This binder is designed against a type II toxin-antitoxin system death-on-curing family toxin from Rhizobium meliloti.

Target sequence: MTTEPVWVSLDHATRINKRILEGTPENHFVRDIAALEAGIDRPKNRFHIARLTRLPVLATHLIYGVGKAHAFEQGNKRTAWLLARYFLELNGYTLRYPHDDRRRSAMQLELAKLVERLMSDDAAFEPLAEEIDAHLVIRRG

Starting binder, a minibinder of 89 residues: MSYEEKVVKGENKIKKKMVKVLKESKNKKELKKGLKVLYKEFLKFSKNLREVVKDEVLEQLMDFLVKEYRKLKKEGKLSFFADEDEEEQ

Predicted complex (target, then binder):
Amino acid sequence: MTTEPVWVSLDHATRINKRILEGTPENHFVRDIAALEAGIDRPKNRFHIARLTRLPVLATHLIYGVGKAHAFEQGNKRTAWLLARYFLELNGYTLRYPHDDRRRSAMQLELAKLVERLMSDDAAFEPLAEEIDAHLVIRRG
Amino acid sequence: MSYEEKVVKGENKIKKKMVKVLKESKNKKELKKGLKVLYKEFLKFSKNLREVVKDEVLEQLMDFLVKEYRKLKKEGKLSFFADEDEEEQ
Repeated sequence: MTTEPVWVSLDHATRINKRILEGTPENHFVRDIAALEAGIDRPKNRFHIARLTRLPVLATHLIYGVGKAHAFEQGNKRTAWLLARYFLELNGYTLRYPHDDRRRSAMQLELAKLVERLMSDDAAFEPLAEEIDAHLVIRRG
Repeated sequence: MSYEEKVVKGENKIKKKMVKVLKESKNKKELKKGLKVLYKEFLKFSKNLREVVKDEVLEQLMDFLVKEYRKLKKEGKLSFFADEDEEEQ
């Protein structure tokens, strides 16, 4: 019935953090490797132990785990978000934004606000998972 | 002007420059140089955007660049054979 997702790795997270800081004065630096590994492993643990199988929920746990770990010196929220996007894509899905530019920009802002809110307010978890789910589509090609 | 309108205006400005760089670059080195300049412009444009927003805007711009490259290649409108996108190369 439910196929185990393809999980993201420490290497994926560190390459994303390096990439987003490229061309800026900020340095890629992992402050706490153990915390990063725990954050990355969170959705896998929730899948196996709590039997959470829905990809939007698992992606939100990944954002929560990596973002809250604060294991990078810079770019923790951005890395957590992009890593979750990559997790979904590895599992055959992507986010589809509205074609209308203004609606697309509004959706991008809403997702960003929910990610930010999740870092300080666990009540943002379900709204974020629902927003991801509402826009998740099967990835082509 | 609303927040969304300001963001879209800035995106469109960069998109227009991307098309120009694709059409006018005469070789791989010239293309990479033009895209590096545009990445610096993106960094300036995105400075005041929220963190996650800037990543989504960048991904959208990169997707536009790739699609435009493929479109121009298929139509025979590239002045040379070019590599994929503006990532680190």

The structures described here are computed, and so is every effect on binding, which comes from modelling the interface and not from an experiment.

The first variant is Y39N + K54Y, and it is predicted to leave this binder much less able to bind the target than the starting design. In the start, the binder's Tyr39, on helix 2, hydrogen-bonds to the backbone of the target's Glu22, while the binder's Lys54, on helix 3, sits near the target's Arg78, positive beside positive. With both changes in place the model no longer settles on a way of docking, so the new contacts can't be read. Asn is smaller than Tyr and may not reach Glu22 as well, but the two changes come together and neither can be blamed alone. The starting design remains the running best.

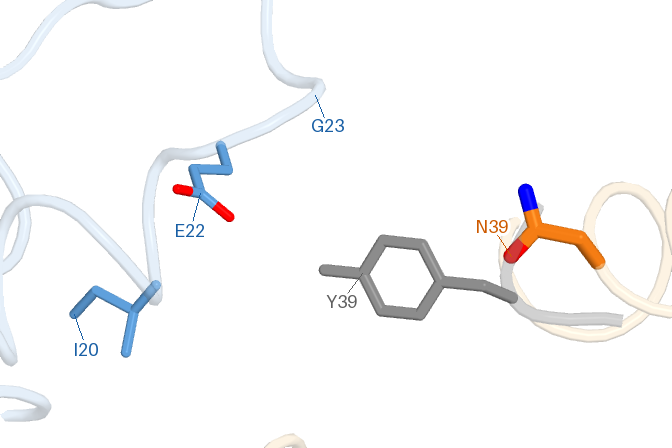
Close-up of Y39N, with the target's Ile20, Glu22 and Gly23 drawn. Dashes in these pictures mark polar contacts in a single prediction; the text follows the consensus of the predictions, so the two can differ.

The next variant changes one residue of binder helix 3, E51W. Judged against the running best, it is predicted to confer strongly diminished binding to the target. Glu51 forms a salt bridge with the target's Lys77 and lies against the target's Arg78, a good place for a negative side chain. Trp is bulky and carries no charge to offer those two positive residues, which probably explains the loss. The model gives no reliable placement for Trp51, and the starting design is kept.

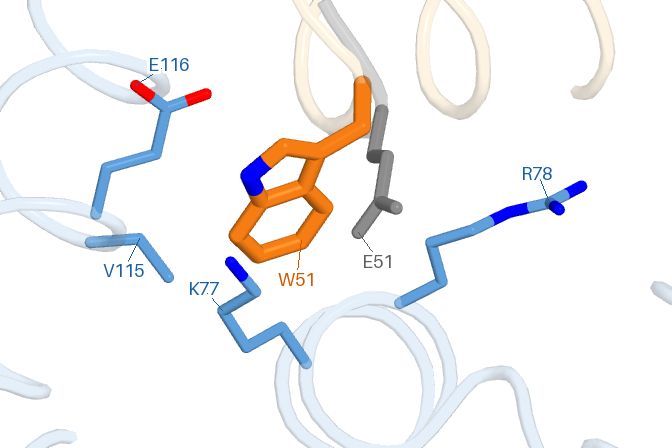
Close-up of E51W, with the target's Lys77, Arg78, Val115 and Glu116 drawn.

V8E + E59R touches two helices of the binder. Once both changes are in the sequence, affinity is predicted to be much lower. Val8, on helix 1, rests against the target's Asp101; Glu59, on helix 3, pairs with the target's Arg85, though it also lies near the target's Glu89. Both substitutions appear to set like charges against each other, Glu8 facing Asp101 and Arg59 facing Arg85. That is an inference from the old contacts, since the variant has no dependable docked arrangement, and the two effects can't be separated. The start still stands as the running best.

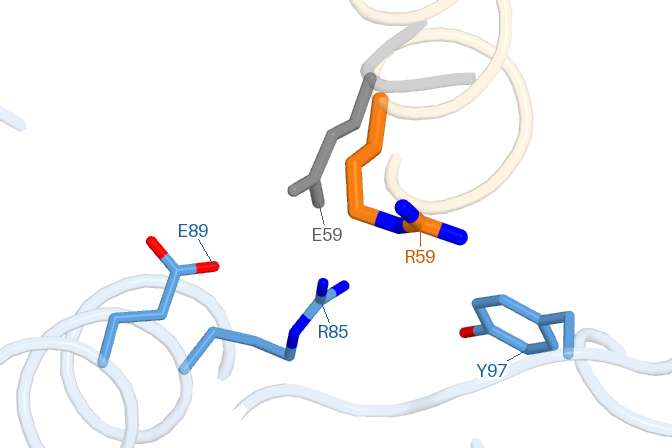
Close-up of E59R, with the variant laid onto the earlier design's pose and the target's Arg85, Glu89 and Tyr97 drawn.

E11L is a single change on binder helix 1, and it is predicted to leave this binder better able to bind the target. That is not obvious from the position itself: Glu11 has a salt bridge with the target's Arg104, and Leu11 only grazes the target's Asp101. The gains lie nearby, where the binder's Lys15 now pairs with Asp101, Val7 meets the target's Ser105 and Val8 meets the target's Arg102. Some contacts from helix 3 are lost, including Val53 against the target's Leu109. The new Lys15 salt bridge may be what compensates. E11L becomes the running best.

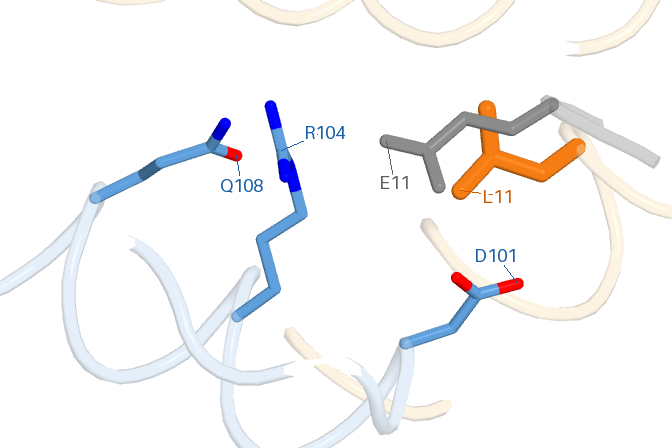
Close-up of E11L, with the target's Asp101, Arg104 and Gln108 drawn.

On that background comes E5I + E59D. Judged against the running best, it is predicted to confer strongly diminished binding to the target. The binder's Glu5, on helix 1, both touches the target's Arg102 and pairs with its charge; Ile5 keeps the touch but can't keep the pairing. Asp59 retains the salt bridge to the target's Arg85 that Glu59 had, and the binder's Glu56 even gains contact with the target's Gln108. The lost charge pair at Arg102 is the likelier culprit, though no variant tests it alone. E11L is retained.

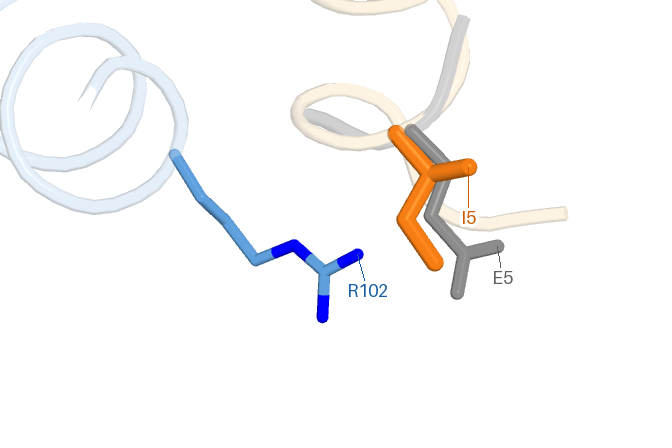
Close-up of E5I, with the target's Arg102 drawn.

Another pair on helix 3 follows, D55E + E59V. Once it is in the sequence, affinity is predicted to be much lower. In the running best, Asp55 pairs with the target's Arg78 and rests on the target's Leu82, while Glu59 pairs with the target's Arg85. Glu55 preserves the negative charge on a longer side chain, but Val59 has no charge to give Arg85, which may matter more. The model finds no convincing docked arrangement, so this stays a guess, and the E11L design is unchanged.

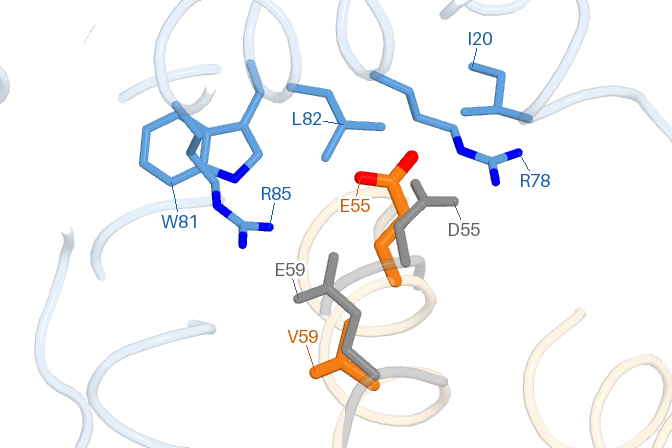
Close-up of D55E and E59V, with the variant laid onto the earlier design's pose and the target's Ile20, Arg78, Trp81, Leu82 and Arg85 drawn.

E51D + V57W is predicted to leave this binder much less able to bind the target. Glu51 lies against the target's Arg78 in the running best, and Val57, also on helix 3, has only slight contact with the target's Gln108. Asp51 is a mild change that keeps the charge; Trp57 is a large one, and its bulk may be hard to fit where a small Val sat. The docking is again unresolved, so the contacts can't divide the blame. E11L carries on as the running best.

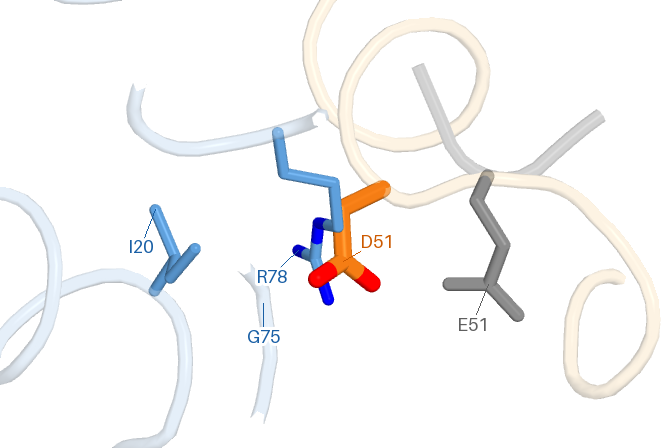
Close-up of E51D, with the variant laid onto the earlier design's pose and the target's Ile20, Gly75 and Arg78 drawn.

Q60E tests one position toward the end of helix 3. Judged against the running best, it is predicted to confer strongly diminished binding to the target. The binder's Gln60 hydrogen-bonds to the target's Asp101 and Arg104. Glu60 does form a salt bridge with Arg104, but it also brings a negative charge close to Asp101, and that repulsion probably costs more than the pairing earns. The whole binder shifts, and Lys15 loses its salt bridge with Asp101. Gln60 stays.

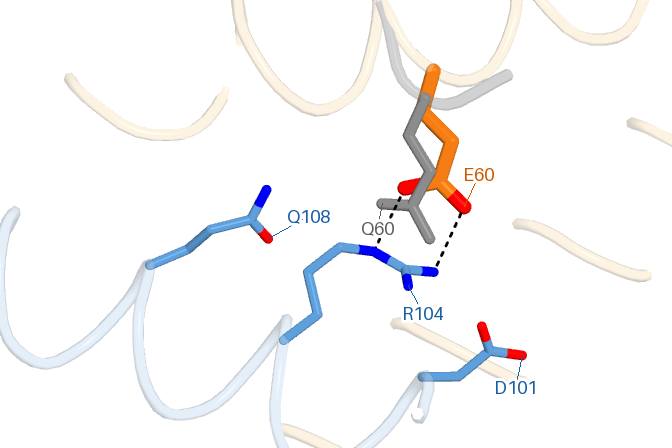
Close-up of Q60E, with the target's Asp101, Arg104 and Gln108 drawn.

V52D + E56D alters two neighbors in the middle of helix 3. Once both are in the sequence, affinity is predicted to be much lower. The binder's Val52 sits against the target's Lys77, Trp81 and Ala112, a largely nonpolar setting. Glu56 hydrogen-bonds to the target's Trp81 and Tyr97 and pairs with the target's Arg85. Asp52 likely puts a charge where a greasy side chain is wanted, and Asp56 is shorter than the Glu it replaces. No firm docking emerges, the two effects stay entangled, and the running best is still E11L.

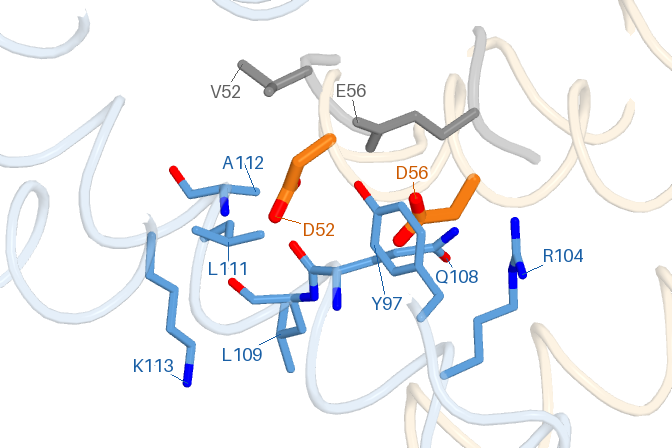
Close-up of V52D and E56D, with the variant laid onto the earlier design's pose and the target's Tyr97, Arg104, Gln108, Leu109, Leu111, Ala112 and Lys113 drawn.

E51K + E56K reverses two charges at once, and it is predicted to leave this binder much less able to bind the target. The binder's Glu51 touches the target's Arg78, and Glu56 pairs with the target's Arg85 while hydrogen-bonding to Trp81 and Tyr97. Lys at both places would face positive target residues with more positive charge, a plausible reason for the failure. The model can't place the variant with any confidence, and E11L is kept.

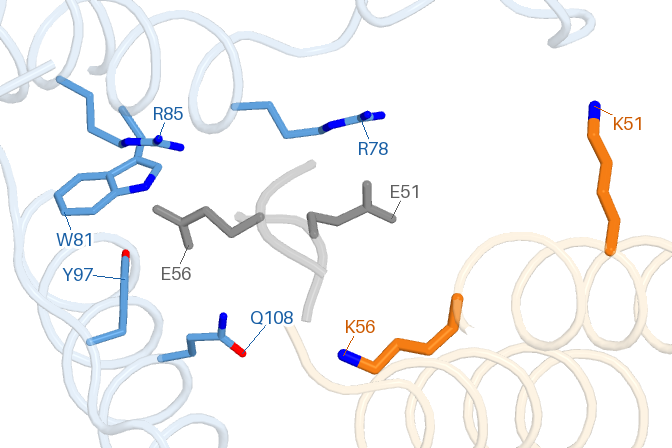
Close-up of E51K and E56K, with the variant laid onto the earlier design's pose and the target's Arg78, Trp81, Arg85, Tyr97 and Gln108 drawn.

R50S + V52A trims two side chains. Judged against the running best, it is predicted to confer strongly diminished binding to the target. The binder's Arg50, in the loop before helix 3, pairs with the target's Glu116 and covers the target's Leu109, Ala112 and Lys113, despite a like charge on that Lys. Ser50 can't form the salt bridge, and Ala52 offers less surface than Val to the target's Trp81. Both losses probably count, but their shares are unknown because the docked arrangement is uncertain. The running best doesn't change.

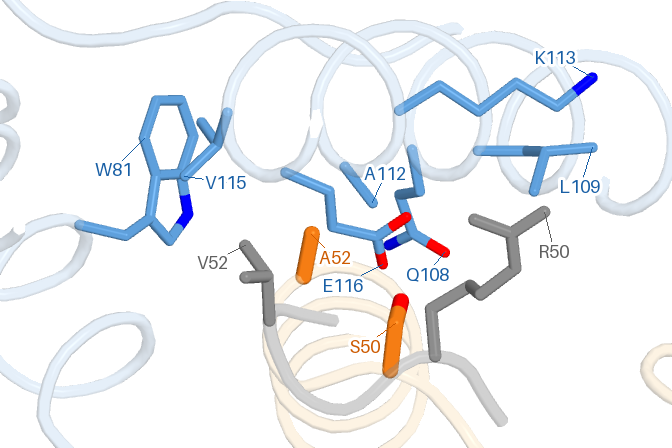
Close-up of R50S and V52A, with the variant laid onto the earlier design's pose and the target's Trp81, Gln108, Leu109, Ala112, Lys113, Val115 and Glu116 drawn.

E5K + Q60E returns to two positions already seen. Once the pair is in the sequence, affinity is predicted to be much lower. Lys5 would replace a binder Glu that pairs with the target's Arg102, setting positive against positive. Q60E has already been modelled alone on this same background with a similarly large loss, so it may account for much of this one, and the harm from E5K isn't isolated. The docking is unresolved, and E11L is carried forward.

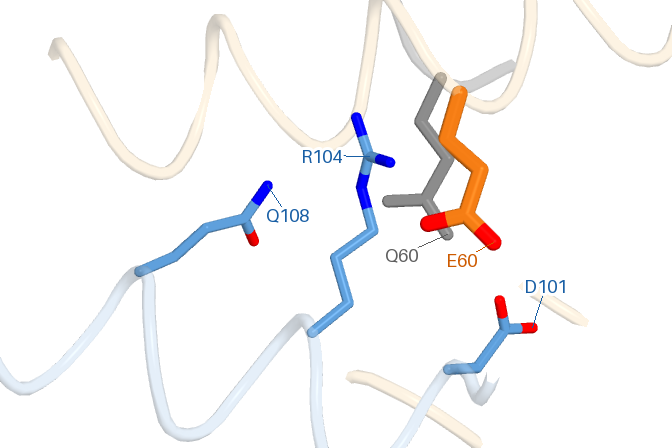
Close-up of Q60E, with the variant laid onto the earlier design's pose and the target's Asp101, Arg104 and Gln108 drawn.

D55A + L58K is predicted to leave this binder better able to bind the target. Asp55 gives up its salt bridge with the target's Arg78, yet Ala55 still lies against Arg78 and Leu82, and the binder's Glu51 now pairs with Arg78 instead. Leu58 has no lasting contact with the target, whereas Lys58 hydrogen-bonds to the backbone of the target's Arg19. A polar, longer side chain at 58 probably helps by making a contact where there was none, though the benefit can't be divided between the two changes. Together with E11L, they form the new running best.

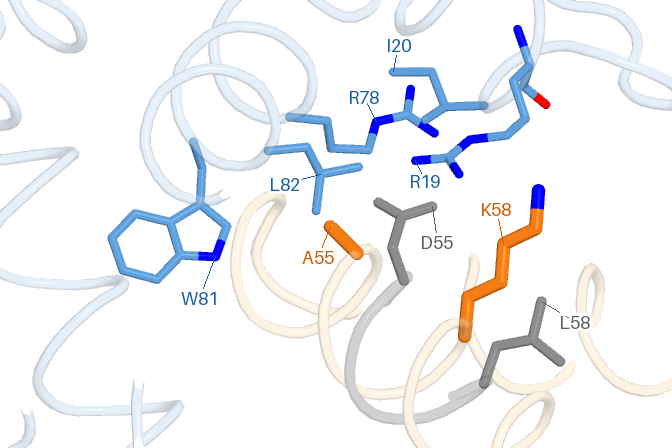
Close-up of D55A and L58K, with the target's Arg19, Ile20, Arg78, Trp81 and Leu82 drawn.

Position 60 comes up again with Q60K. Judged against the running best, it is predicted to confer strongly diminished binding to the target. Here the binder's Gln60 rests on the target's Arg104 and hydrogen-bonds to the target's Gln108. Lys60 has no lasting contact, and the binder docks in a different arrangement altogether. Repulsion between Lys and Arg104 is a likely contributor. Gln60 is retained for now.

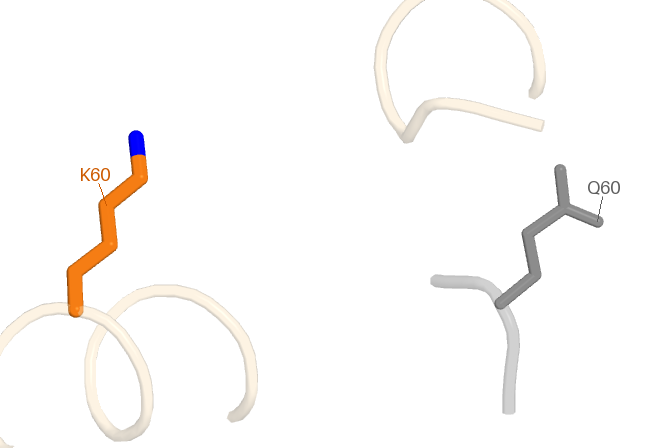
Close-up of Q60K, with the old binder laid onto the new pose and no target residue close enough to be drawn.

L11E + Q60H restores the original Glu11 and tries a third replacement at 60. Once both are in the sequence, affinity is predicted to be higher. Glu11 recovers its salt bridge with the target's Arg104, and His60 both touches and hydrogen-bonds to the same Arg. The binder's Glu4 and Val53 also gain contact with the target's Leu109, while Glu59 loses its salt bridge with the target's Arg85. Two polar partners around Arg104 plausibly suit its charge, but the pair must share the credit. This design, with Ala55 and Lys58 still in place, is the new running best.

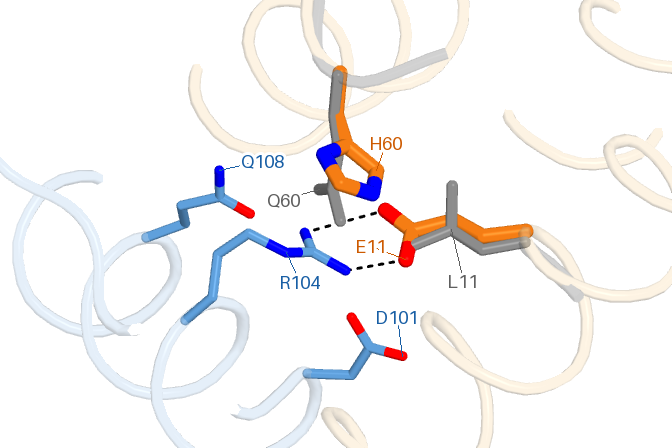
Close-up of L11E and Q60H, with the target's Asp101, Arg104 and Gln108 drawn.

E11M then removes that Glu again, and it is predicted to leave this binder less able to bind the target. The binder's Met11 only brushes the target's Arg104, where Glu11 has a salt bridge. Losing the charge pair is the simplest explanation. Contacts from the binder's Val53 to the target's Leu109 and from Ala55 to Arg78 disappear too. Leu at this position was favored in the starting design, so the value of Glu11 seems to depend on what surrounds it. Glu11 is kept.

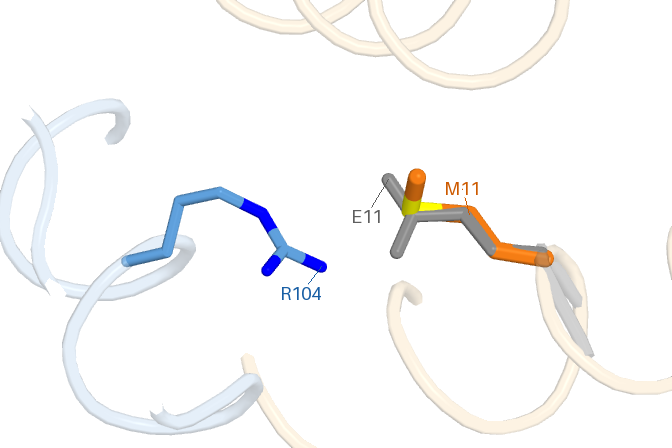
Close-up of E11M, with the target's Arg104 drawn.

Y39R + K58H is next. Judged against the running best, it is predicted to confer essentially no change in binding to the target. The binder's Arg39 still hydrogen-bonds to the backbone of the target's Glu22, as Tyr39 does, but gives up contact with Gly23. His58 barely meets the target's Arg19, so the hydrogen bond made by Lys58 is gone. Keeping the Glu22 contact may be what limits the damage, though opposing effects could also cancel. Tyr39 and Lys58 stay in the running best.

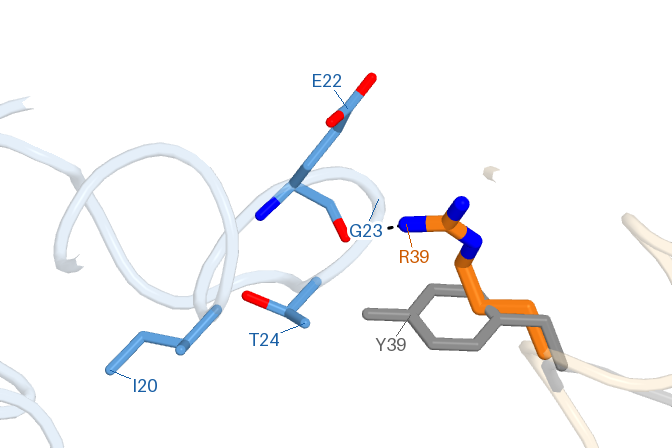
Close-up of Y39R, with the target's Ile20, Glu22, Gly23 and Thr24 drawn.

E51D appears here by itself. Once it is in the sequence, affinity is predicted to be about unchanged. Both side chains lie against the target's Lys77 and Arg78; Glu51 pairs with Arg78, and Asp51 pairs with Lys77 instead. The negative charge probably matters more here than the side chain's exact length. The binder's Glu4 loses contact with the target's Leu109, without an evident penalty. The running best keeps Glu51.

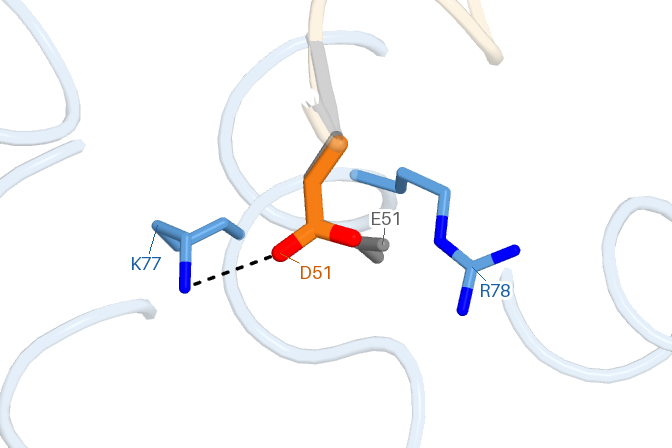
Close-up of E51D, with the target's Lys77 and Arg78 drawn.

V7S + V53I is predicted to leave this binder much less able to bind the target. The binder's residue 7 barely meets the target's Ser105 before or after the change. Ile53 actually touches more than Val53 did, reaching the target's Gln108 and Ala112 as well as Leu109. Elsewhere, Glu51 comes near the target's Glu26, a like charge, and Glu59 trades its salt bridge with the target's Arg19 for one with Arg85. These contacts don't account for so large a drop. The running best keeps both Val residues.

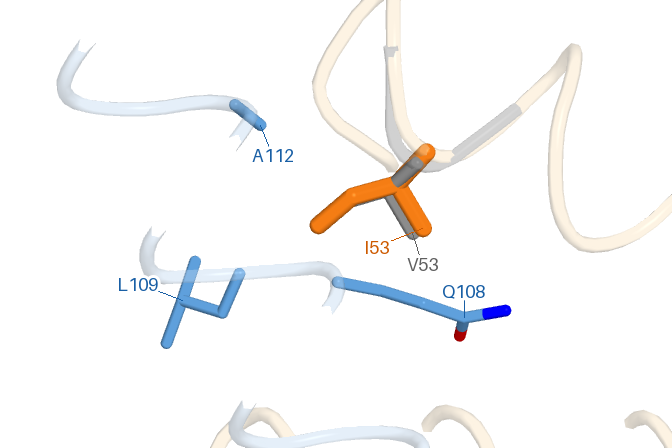
Close-up of V53I, with the target's Gln108, Leu109 and Ala112 drawn.

The best design overall is therefore the one that brought back Glu11 and introduced His60. It differs from the start at three positions, D55A + L58K + Q60H, and is predicted to bind far better.

Final design: MSYEEKVVKGENKIKKKMVKVLKESKNKKELKKGLKVLYKEFLKFSKNLREVVKAEVKEHLMDFLVKEYRKLKKEGKLSFFADEDEEEQ

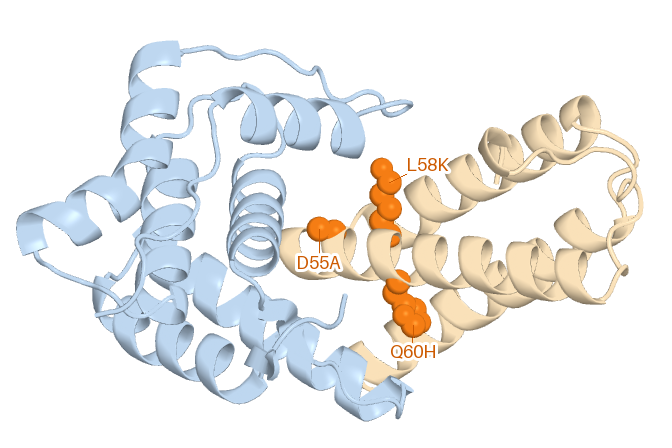
The whole final complex, target in pale blue and binder in pale orange, with the side chains that differ from the start shown as orange spheres.

What the predictions favor is a binder whose helix 3 carries most of the interface, with helix 1 bound alongside it. The target's surface is rich in positive charge, so acidic side chains do much of the work. At 51, a negative residue is favored: Asp does about as well as Glu, while Trp fails alone. Glu is the safe choice at 5, 56 and 59, facing Arg102, Arg85 and Arg19 or Arg85, although their replacements were only tried in pairs. Arg50 suits the target's Glu116, with the same caution.

Between these charges, Val52 fills a nonpolar patch around Trp81 and Ala112, and both a charged and a smaller replacement belong to losing pairs. Val8 and Val53 are also best left alone, on similarly shared evidence. Ala at 55 and Lys at 58 are favored together; His58 is tolerated alongside Arg39, which suggests that residue 39 mainly needs to reach the backbone of Glu22.

The region around Asp101 and Arg104 is the most delicate. At 60, a full charge of either sign is disfavored, and His is favored in company with Glu11. Position 11 depends on context: Leu helps the starting design, but Glu is preferred over Met in the final one. Above all, the predictions advise against placing positive charge opposite the target's Arg residues, negative charge beside Asp101, or a bulky Trp at 51.